Shaping a nanobody against a Trypanosoma glutathione-specific gamma-glutamylcyclotransferase

The target is a glutathione-specific gamma-glutamylcyclotransferase from Trypanosoma, a type of enzyme that breaks down glutathione.

Target sequence: MRAEKVTVSPAGEGAAPLFVFGYGSILWKQQFEYLRALPCCVHGYKRVFYQGSTDHRGVPARPGRVVTLLTCGDPEAWVGGVAFELPVEEEKREKILAQLDDRESGGYEREEVTLYDIKTHERLHLPPGAVCLCYRATEDNPEYLGEAKDEAIAEQILSCEGLSGPNSEYLFKLAEALRKLESADQHVFAVETAALHIMKAQNVPE

The binder is a 113-residue nanobody, numbered sequentially rather than by an antibody scheme.

Starting sequence: EVQLVESGGGVVQPGGSLRLSCVASRITYKIYMMAWYRQTPGNQRDWLATIAYKGVTYYADSVKGRFTVSRDNAKNTVYLQMNSLRPEDTALYYCRDQSGGYWGQGTLVTVSS

Co-folded model of the target and the binder:
């Protein structure tokens, strides 16, 4: 009896699902292929405009502000975002991860995160071996700016521009993306409100 | 409110050196990025150098190789070492807290032959 030649399926073989959690510019500017987008949240973090940008959203003379995730001591703290499932093909994954590593070369580092349902906050049960990666900057990042009042952050954002365009575009695109997710975020919306107030004061009608 | 006080300005001949200091007080948080600027009358402030908390530095092309920024985090002080000074370096020199957006009052540097 001739052994039947096994037809190798090019899809679905081998690798467990791989996700990337987007909480900043990835929410509207993926620039990579993905299989699906899963609204979700992470716990034990806060999203803050404490990371500097001397290239994409500012310059060394006038650093912009972009978001990062910081760990915090409240396990009930959470950040809404989207997990993007990468293609199953190892070659595509390697290219996308290399692209993201390069995009985040300003000192963002990978770590694994646990995903929760954005509405119920129950842990999502992913397939066995599934991993979700998150890129974040810490206080050790050489461009970390740290805490400032929301009004100071907003003023800085309104005055900065880099290779990717005005820092204000980043702020307003992020706020828009969070509204579409129906995700609460006190800090981002407080900064947006402050920026809108500054803009109105600068354009007082005559 | 962070308060920034510059010092070390003065009169120096061309080719001379000066070291400026900027002392931060009333600090309730780490000041992660500090910068030096200068201003001549009627002009915008020109950025010179930025230093991160961990010591990474950035320089404007116009001063690279002549000016060196450094910091002493234990003293909340940032320094600007200015070498090979020229008449065009005459200006009011400011430090700035890049995190909070606060400015010092400035210290005057005059380079004259």
């Amino acid at each position: 009896m001739r052994a039947e030649k096994v037809t190798v399926s090019p899809a679905g073989e081998g690798a467990a699902p791989l996700f990337v959690f987007g909480y900043g510019s990835i929410l509207w500017k993926q620039q990579f292929e993905y299989l699906r987008a899963l609204p979700c949240c992470v716990h034990g973090y806060k999203r803050v405009f404490y990371q500097g940008s001397t290239d994409h959203r500012g310059v060394p003379a006038r650093p912009g502000r972009v978001v990062t995730l910081l760990t915090c001591g409240d396990p009930e703290a959470w950040v809404g975002g989207v997990a993007f499932e990468l293609p199953v093909e190892e070659e595509k994954r390697e290219k996308i991860l290399a692209q993201l590593d390069d995009r985040e070369s300003g000192g963002y580092e990978r770590e694994e995160v646990t995903l929760y349902d954005i509405k119920t906050h129950e842990r999502l049960h992913l397939p066995p071996g599934a991993v979700c990666l998150c890129y974040r900057a810490t206080e050790d990042n050489p461009e970390y700016l740290g805490e400032a009042k929301d009004e100071a952050i907003a003023e800085q954002i309104l005055s900065c521009e880099g290779l990717s365009g005005p820092n204000s575009e980043y702020l307003f695109k992020l706020a828009e993306a969070l509204r579409k997710l129906e995700s609460a975020d006190q800090h981002v919306f407080a900064v947006e409100t402050a920026a809108l107030h500054i803009m109105k004061a600068q354009n007082v009608p005559e | 409110e962070v308060q920034l006080v510059e010092s070390g300005g003065g009169v120096v001949q061309p080719g001379g050196s000066l070291r400026l200091s900027c002392v931060a007080s009333r600090i309730t948080y780490k000041i992660y990025m500090m910068a030096w600027y200068r201003q001549t009358p009627g002009n915008q402030r020109d950025w010179l150098a930025t230093i991160a908390y961990k010591g990474v530095t950035y320089y404007a092309d116009s001063v690279k190789g002549r000016f060196t920024v450094s910091r002493d985090n234990a003293k909340n002080t940032v320094y600007l070492q200015m070498n090979s000074l020229r008449p065009e370096d005459t200006a009011l020199y400011y430090c700035r807290d890049q995190s909070g957006g606060y400015w010092g009052q400035g210290t005057l540097v005059t380079v004259s032959s």

The site consists mainly of two target loops, one around P60 to P63 and another from E139 to A148, with R65 on a nearby strand. All structures and outcomes here are computed predictions, not measurements. Each mutant is built on the best design so far, called the reference, and compared with it.

What does Y32L+Y58H+Q98S do? The binder's Y32 rests on target Y144, L145 and G146. Its Y58 lies against P60 and hydrogen-bonds to E143, while Q98 touches P63 and bonds to the A61 backbone. The mutant ranks far worse, with no reliable placement on the target. Shrinking all three side chains may remove too much contact from both loops.

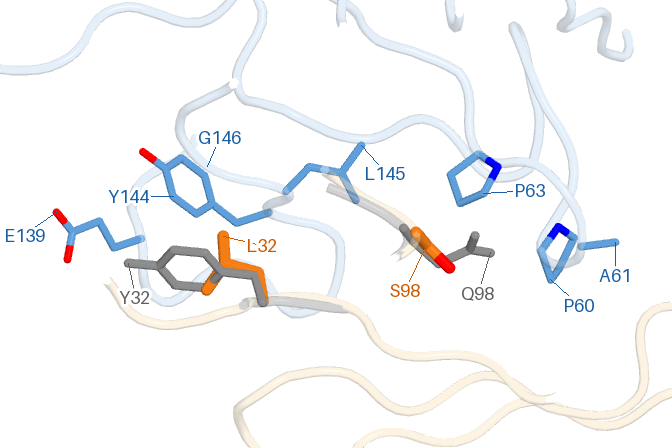
Y32L and Q98S, overlaid on the earlier pose near target A61, P63 and Y144 to G146, with old side chains gray, new ones orange and target residues blue. Dashes in these pictures mark polar contacts in a single prediction; only those that persist from model to model count as bonds in the text.

How does Y32W+G100Q fare? The binder's Y32 covers target Y144 to G146, and G100 only grazes A152. This mutant ranks better and becomes the reference. W32 extends the old contact to E139, while Q100 bonds to the E147 backbone and lies against A148. Binder S99 also settles against L145. The broader ring and the new amide plausibly cover more of this loop, though either could account for the gain.

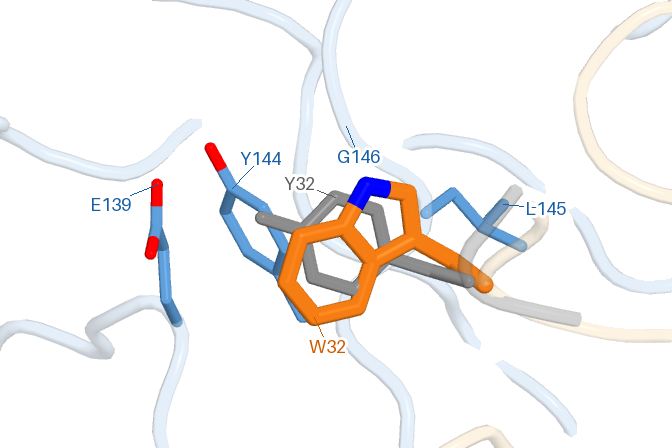
Y32W beside target E139, Y144, L145 and G146.

What about K54S+Y58V? Binder K54 forms a salt bridge with target D140, and Y58 spans P60 and E143. The result ranks far worse, and no clear binding arrangement emerges. Serine has no charge to pair with D140 and valine cannot hydrogen-bond to E143, so both losses may matter.

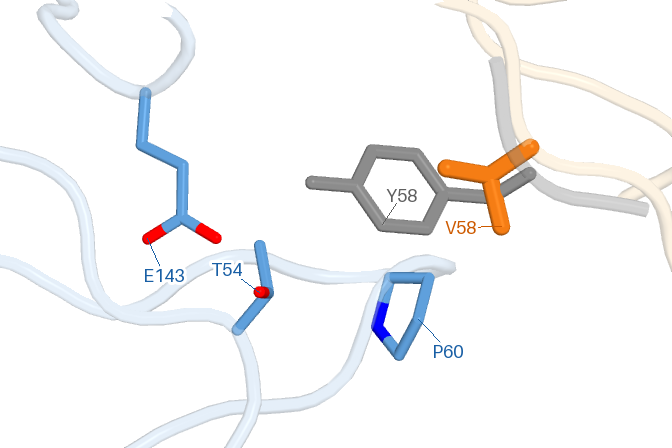
Y58V near target T54, P60 and E143.

Where does W32Y+V56K land? The binder's W32 lies across target E139 and Y144 to G146, and V56 sits on P142. It ranks about the same, so the reference stays. Tyrosine gives up E139, while K56 keeps P142 and adds a salt bridge to E143. A loss and a gain may cancel, or both may be minor.

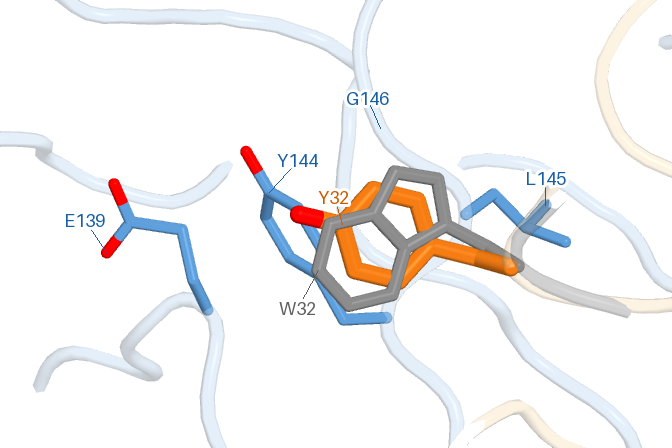
W32Y against target E139 and Y144 to G146.

What happens with A52G+V56G? Binder A52 just brushes target P142, and V56 rests against it. The pair ranks worse. G52 still skims the proline, but G56 makes no lasting contact, and binder Q98 slips off P63. Uncovering P142 is a likely cost, and two glycines may also loosen CDR2.

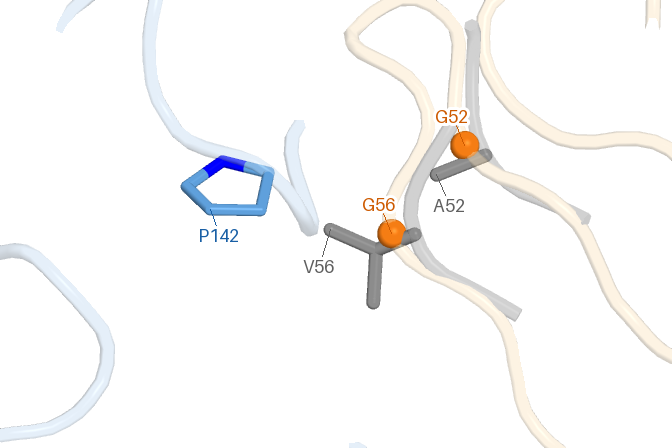
V56G and A52G beside target P142.

How does Y58L+S99Q compare? The binder's Y58 engages target P60 and E143. Its S99 nestles against L145, bonds to that residue's backbone, and uses its own backbone to bond to R65. This mutant ranks far worse. Q99 keeps the R65 bond and reaches G146 and E147, trading the L145 backbone bond for one to E147, but L58 hardly meets P60. Binder M33, T50 and Q98 also lose contacts with P63, P60 and A61, respectively. Extra reach along one loop apparently cannot make up for letting go of the other.

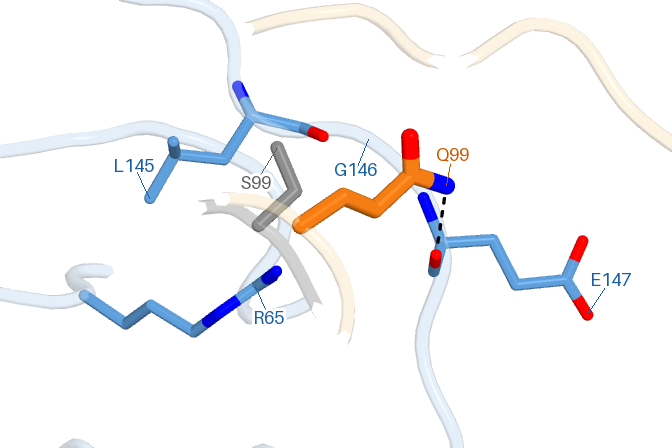
S99Q among target R65, L145, G146 and E147.

What comes of A52V+S99V? Binder A52 lightly touches target P142, while S99 links R65 and L145. The ranking is far worse, with no dependable pose. Branched valines may crowd these spots, and V99 has no hydroxyl to offer the target backbone.

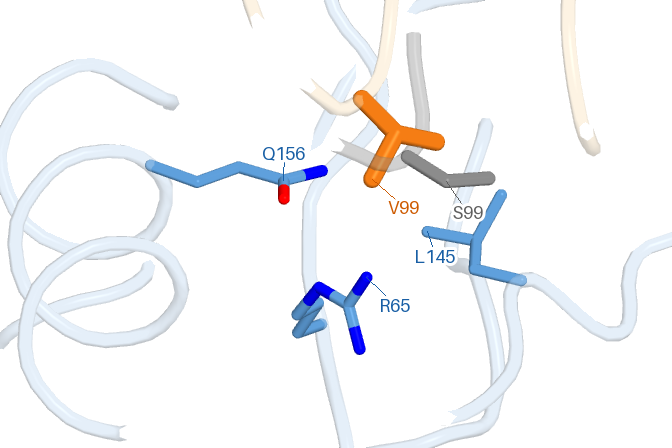
S99V near target R65, L145 and Q156.

What is the effect of R96Y+Q98L? The binder's R96 sits close to target R62, positive charge beside positive charge, and Q98 contacts A61 and P63. The mutant ranks better and takes over as the reference. Y96 lies against R62 and hydrogen-bonds to it. L98 gives up the A61 bond but covers R62 and P63, and its backbone bonds to Q156 in a target helix. Relieved repulsion and closer nonpolar packing probably help, though their shares cannot be separated.

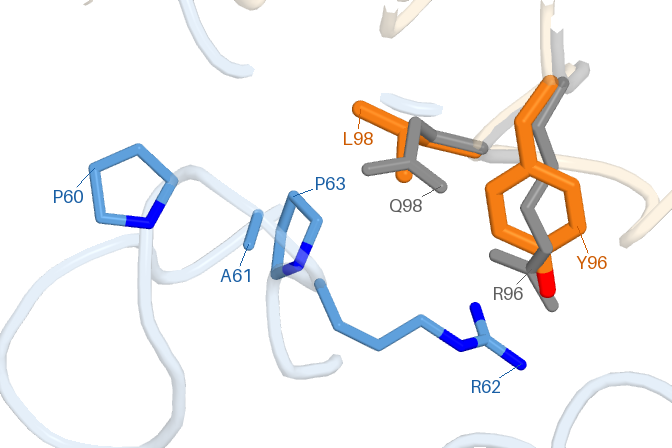
Q98L and R96Y along target P60 to P63.

And Y96G+S99D? Binder Y96 rests on and bonds to target R62, while S99 sits against L145 and bonds to R65. This one ranks far worse and cannot be placed with confidence. Glycine removes the ring from R62, and aspartate may bring an unwelcome charge next to the greasy L145.

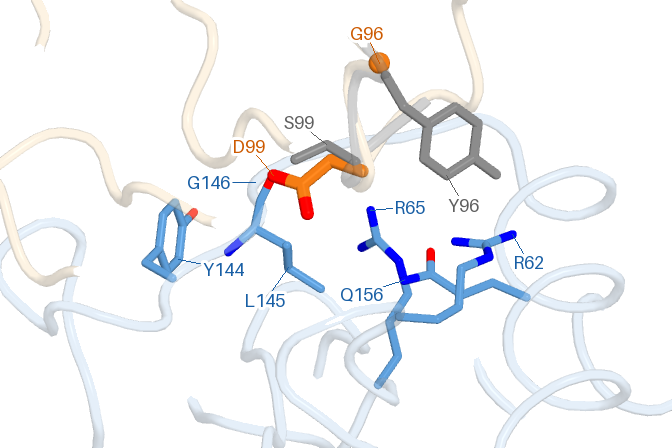
S99D and Y96G overlaid on the earlier pose, near target R62, R65, Y144 to G146 and Q156.

Which way does W32Y+A52S go? The binder's W32 reaches from target E139 to G146, and A52 skims P142. It ranks worse. S52 gains a hydrogen bond to the P142 backbone, while Y32 again loses E139. The smaller ring may be the cost, or the serine may fit poorly despite its bond.

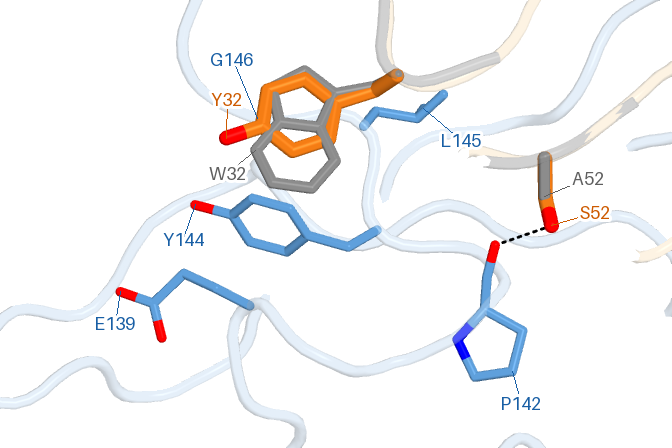
W32Y and A52S near target E139, P142 and Y144 to G146.

What does W32L+Y96Q+Q100Y bring? Binder W32 covers target E139 and Y144 to G146, Y96 holds R62, and Q100 meets E147 and A148. The combination ranks far worse, and its position on the target is uncertain. Both mutants carrying L32 have now fared badly, hinting that this surface suits a flat ring, although other substitutions came along each time.

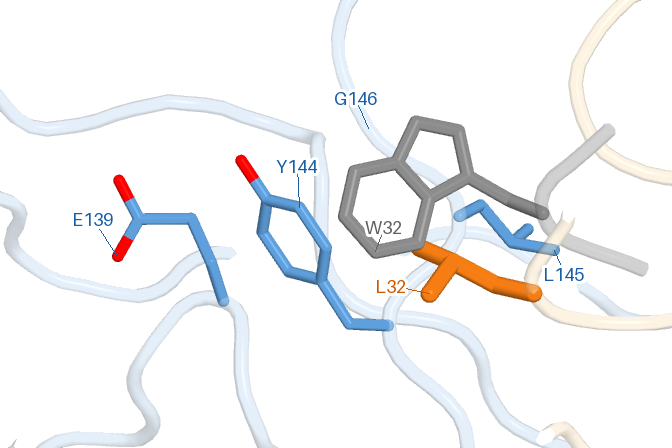
W32L beside target E139 and Y144 to G146.

How about T50K+K54Y? The binder's T50 bonds to the backbone of target P60, and K54 pairs with D140. Together these substitutions rank far worse, yielding no trustworthy pose. Lysine may be too long for threonine's place, and tyrosine, like the earlier serine, cannot form the salt bridge.

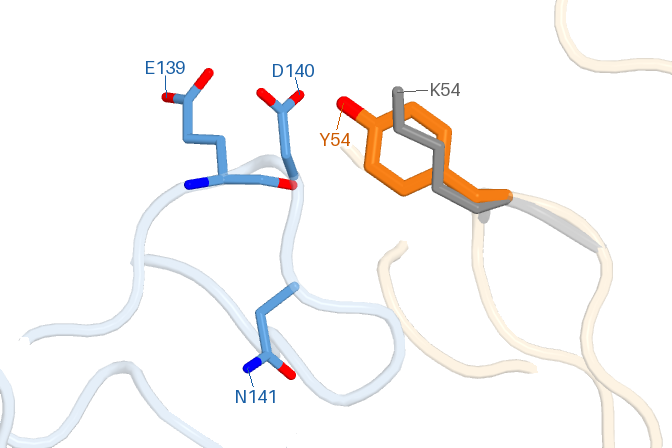
K54Y overlaid on the earlier pose, near target E139, D140 and N141.

What follows from T28D+A52G+V56K? Binder T28 has no stable contact with the target, A52 grazes P142, and V56 leans on it. This mutant ranks better and is the new reference. D28 remains out of steady contact and G52 still brushes P142. K56 keeps P142 and forms a salt bridge with E143, which binder Y58 now also presses against. The charge pair is an appealing explanation, but it brought no net gain alongside W32Y, and the contacts do not reveal what D28 or G52 contributes.

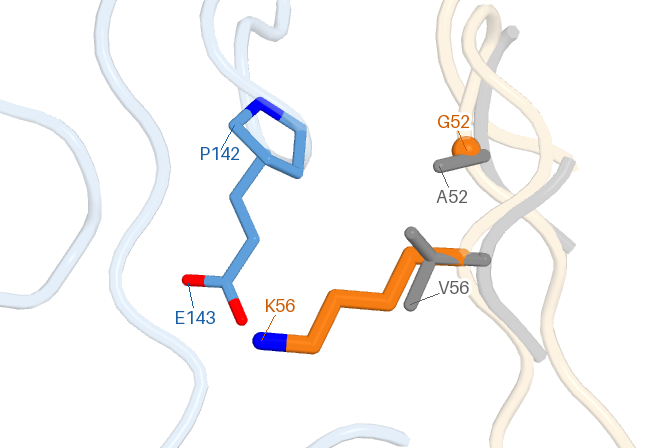
V56K and A52G beside target P142 and E143.

Where does Y58N+Y96W stand? The binder's Y58 now lies against target T54, P60 and E143, bonding to the glutamate, while Y96 bonds to R62. The mutant ranks far worse. N58 retains only P60, and W96 touches R62 without the hydrogen bond. Tyrosine's combination of ring and hydroxyl seems valuable at one or both positions.

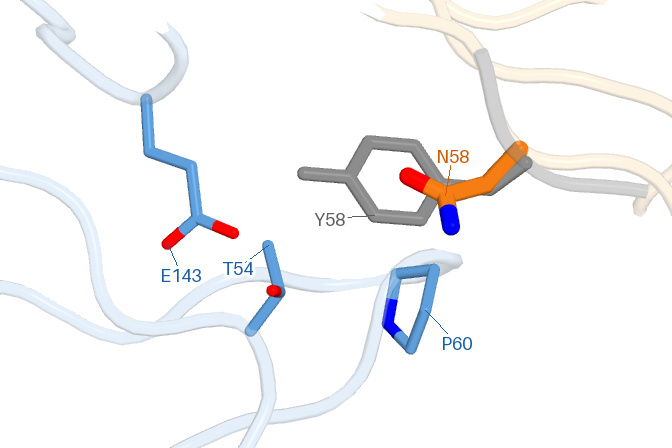
Y58N near target T54, P60 and E143.

What does K56S+S99W change? Binder K56 contacts target P142 and E143, and S99 is tucked against L145 near R65. It ranks far worse, without a convincing pose. Serine forfeits the salt bridge, but the earlier V56 managed without one, so crowding by tryptophan is a plausible suspect.

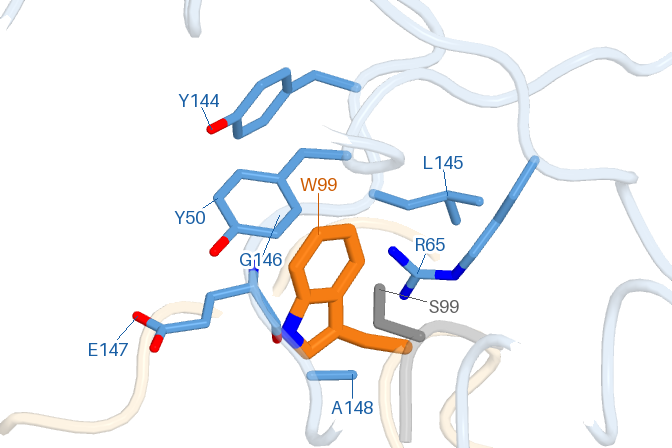
S99W overlaid on the earlier pose, among target Y50, R65 and Y144 to A148.

The best design carries T28D+Y32W+A52G+V56K+R96Y+Q98L+G100Q. It ranks far better than the start, and its predicted interface is confident.

Final sequence: EVQLVESGGGVVQPGGSLRLSCVASRIDYKIWMMAWYRQTPGNQRDWLATIGYKGKTYYADSVKGRFTVSRDNAKNTVYLQMNSLRPEDTALYYCYDLSQGYWGQGTLVTVSS

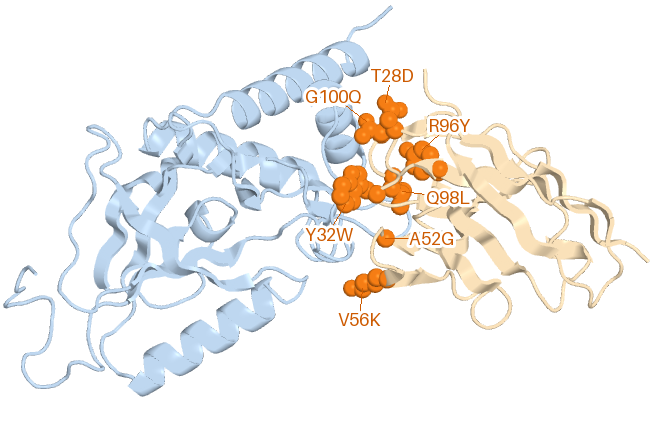
The final complex, with the target pale blue, the binder pale orange and side chains that differ from the start as orange spheres.

The predictions favor a binder that holds both target loops at once. At target P60 to P63, they favor the binder's Y96 and nonpolar L98 against R62, along with the retained M33, Y37, W47 and T50. Binder Y58 bridges the loops, using its ring and hydroxyl at P60 and E143.

Along the other loop, they favor a broad aromatic at binder position 32 over target Y144 to G146, and lysines at 54 and 56 facing the acidic D140 and E143. A small serine at 99 and a glutamine at 100 supply hydrogen bonds to the target backbone.

The predictions argue against replacing binder Y58, K54 or S99, putting leucine at 32, or stripping the side chain from 56. They also suggest keeping position 52 small and positive charge away from target R62. Since every mutant combines substitutions, these are recurring patterns and chemical inferences rather than isolated effects.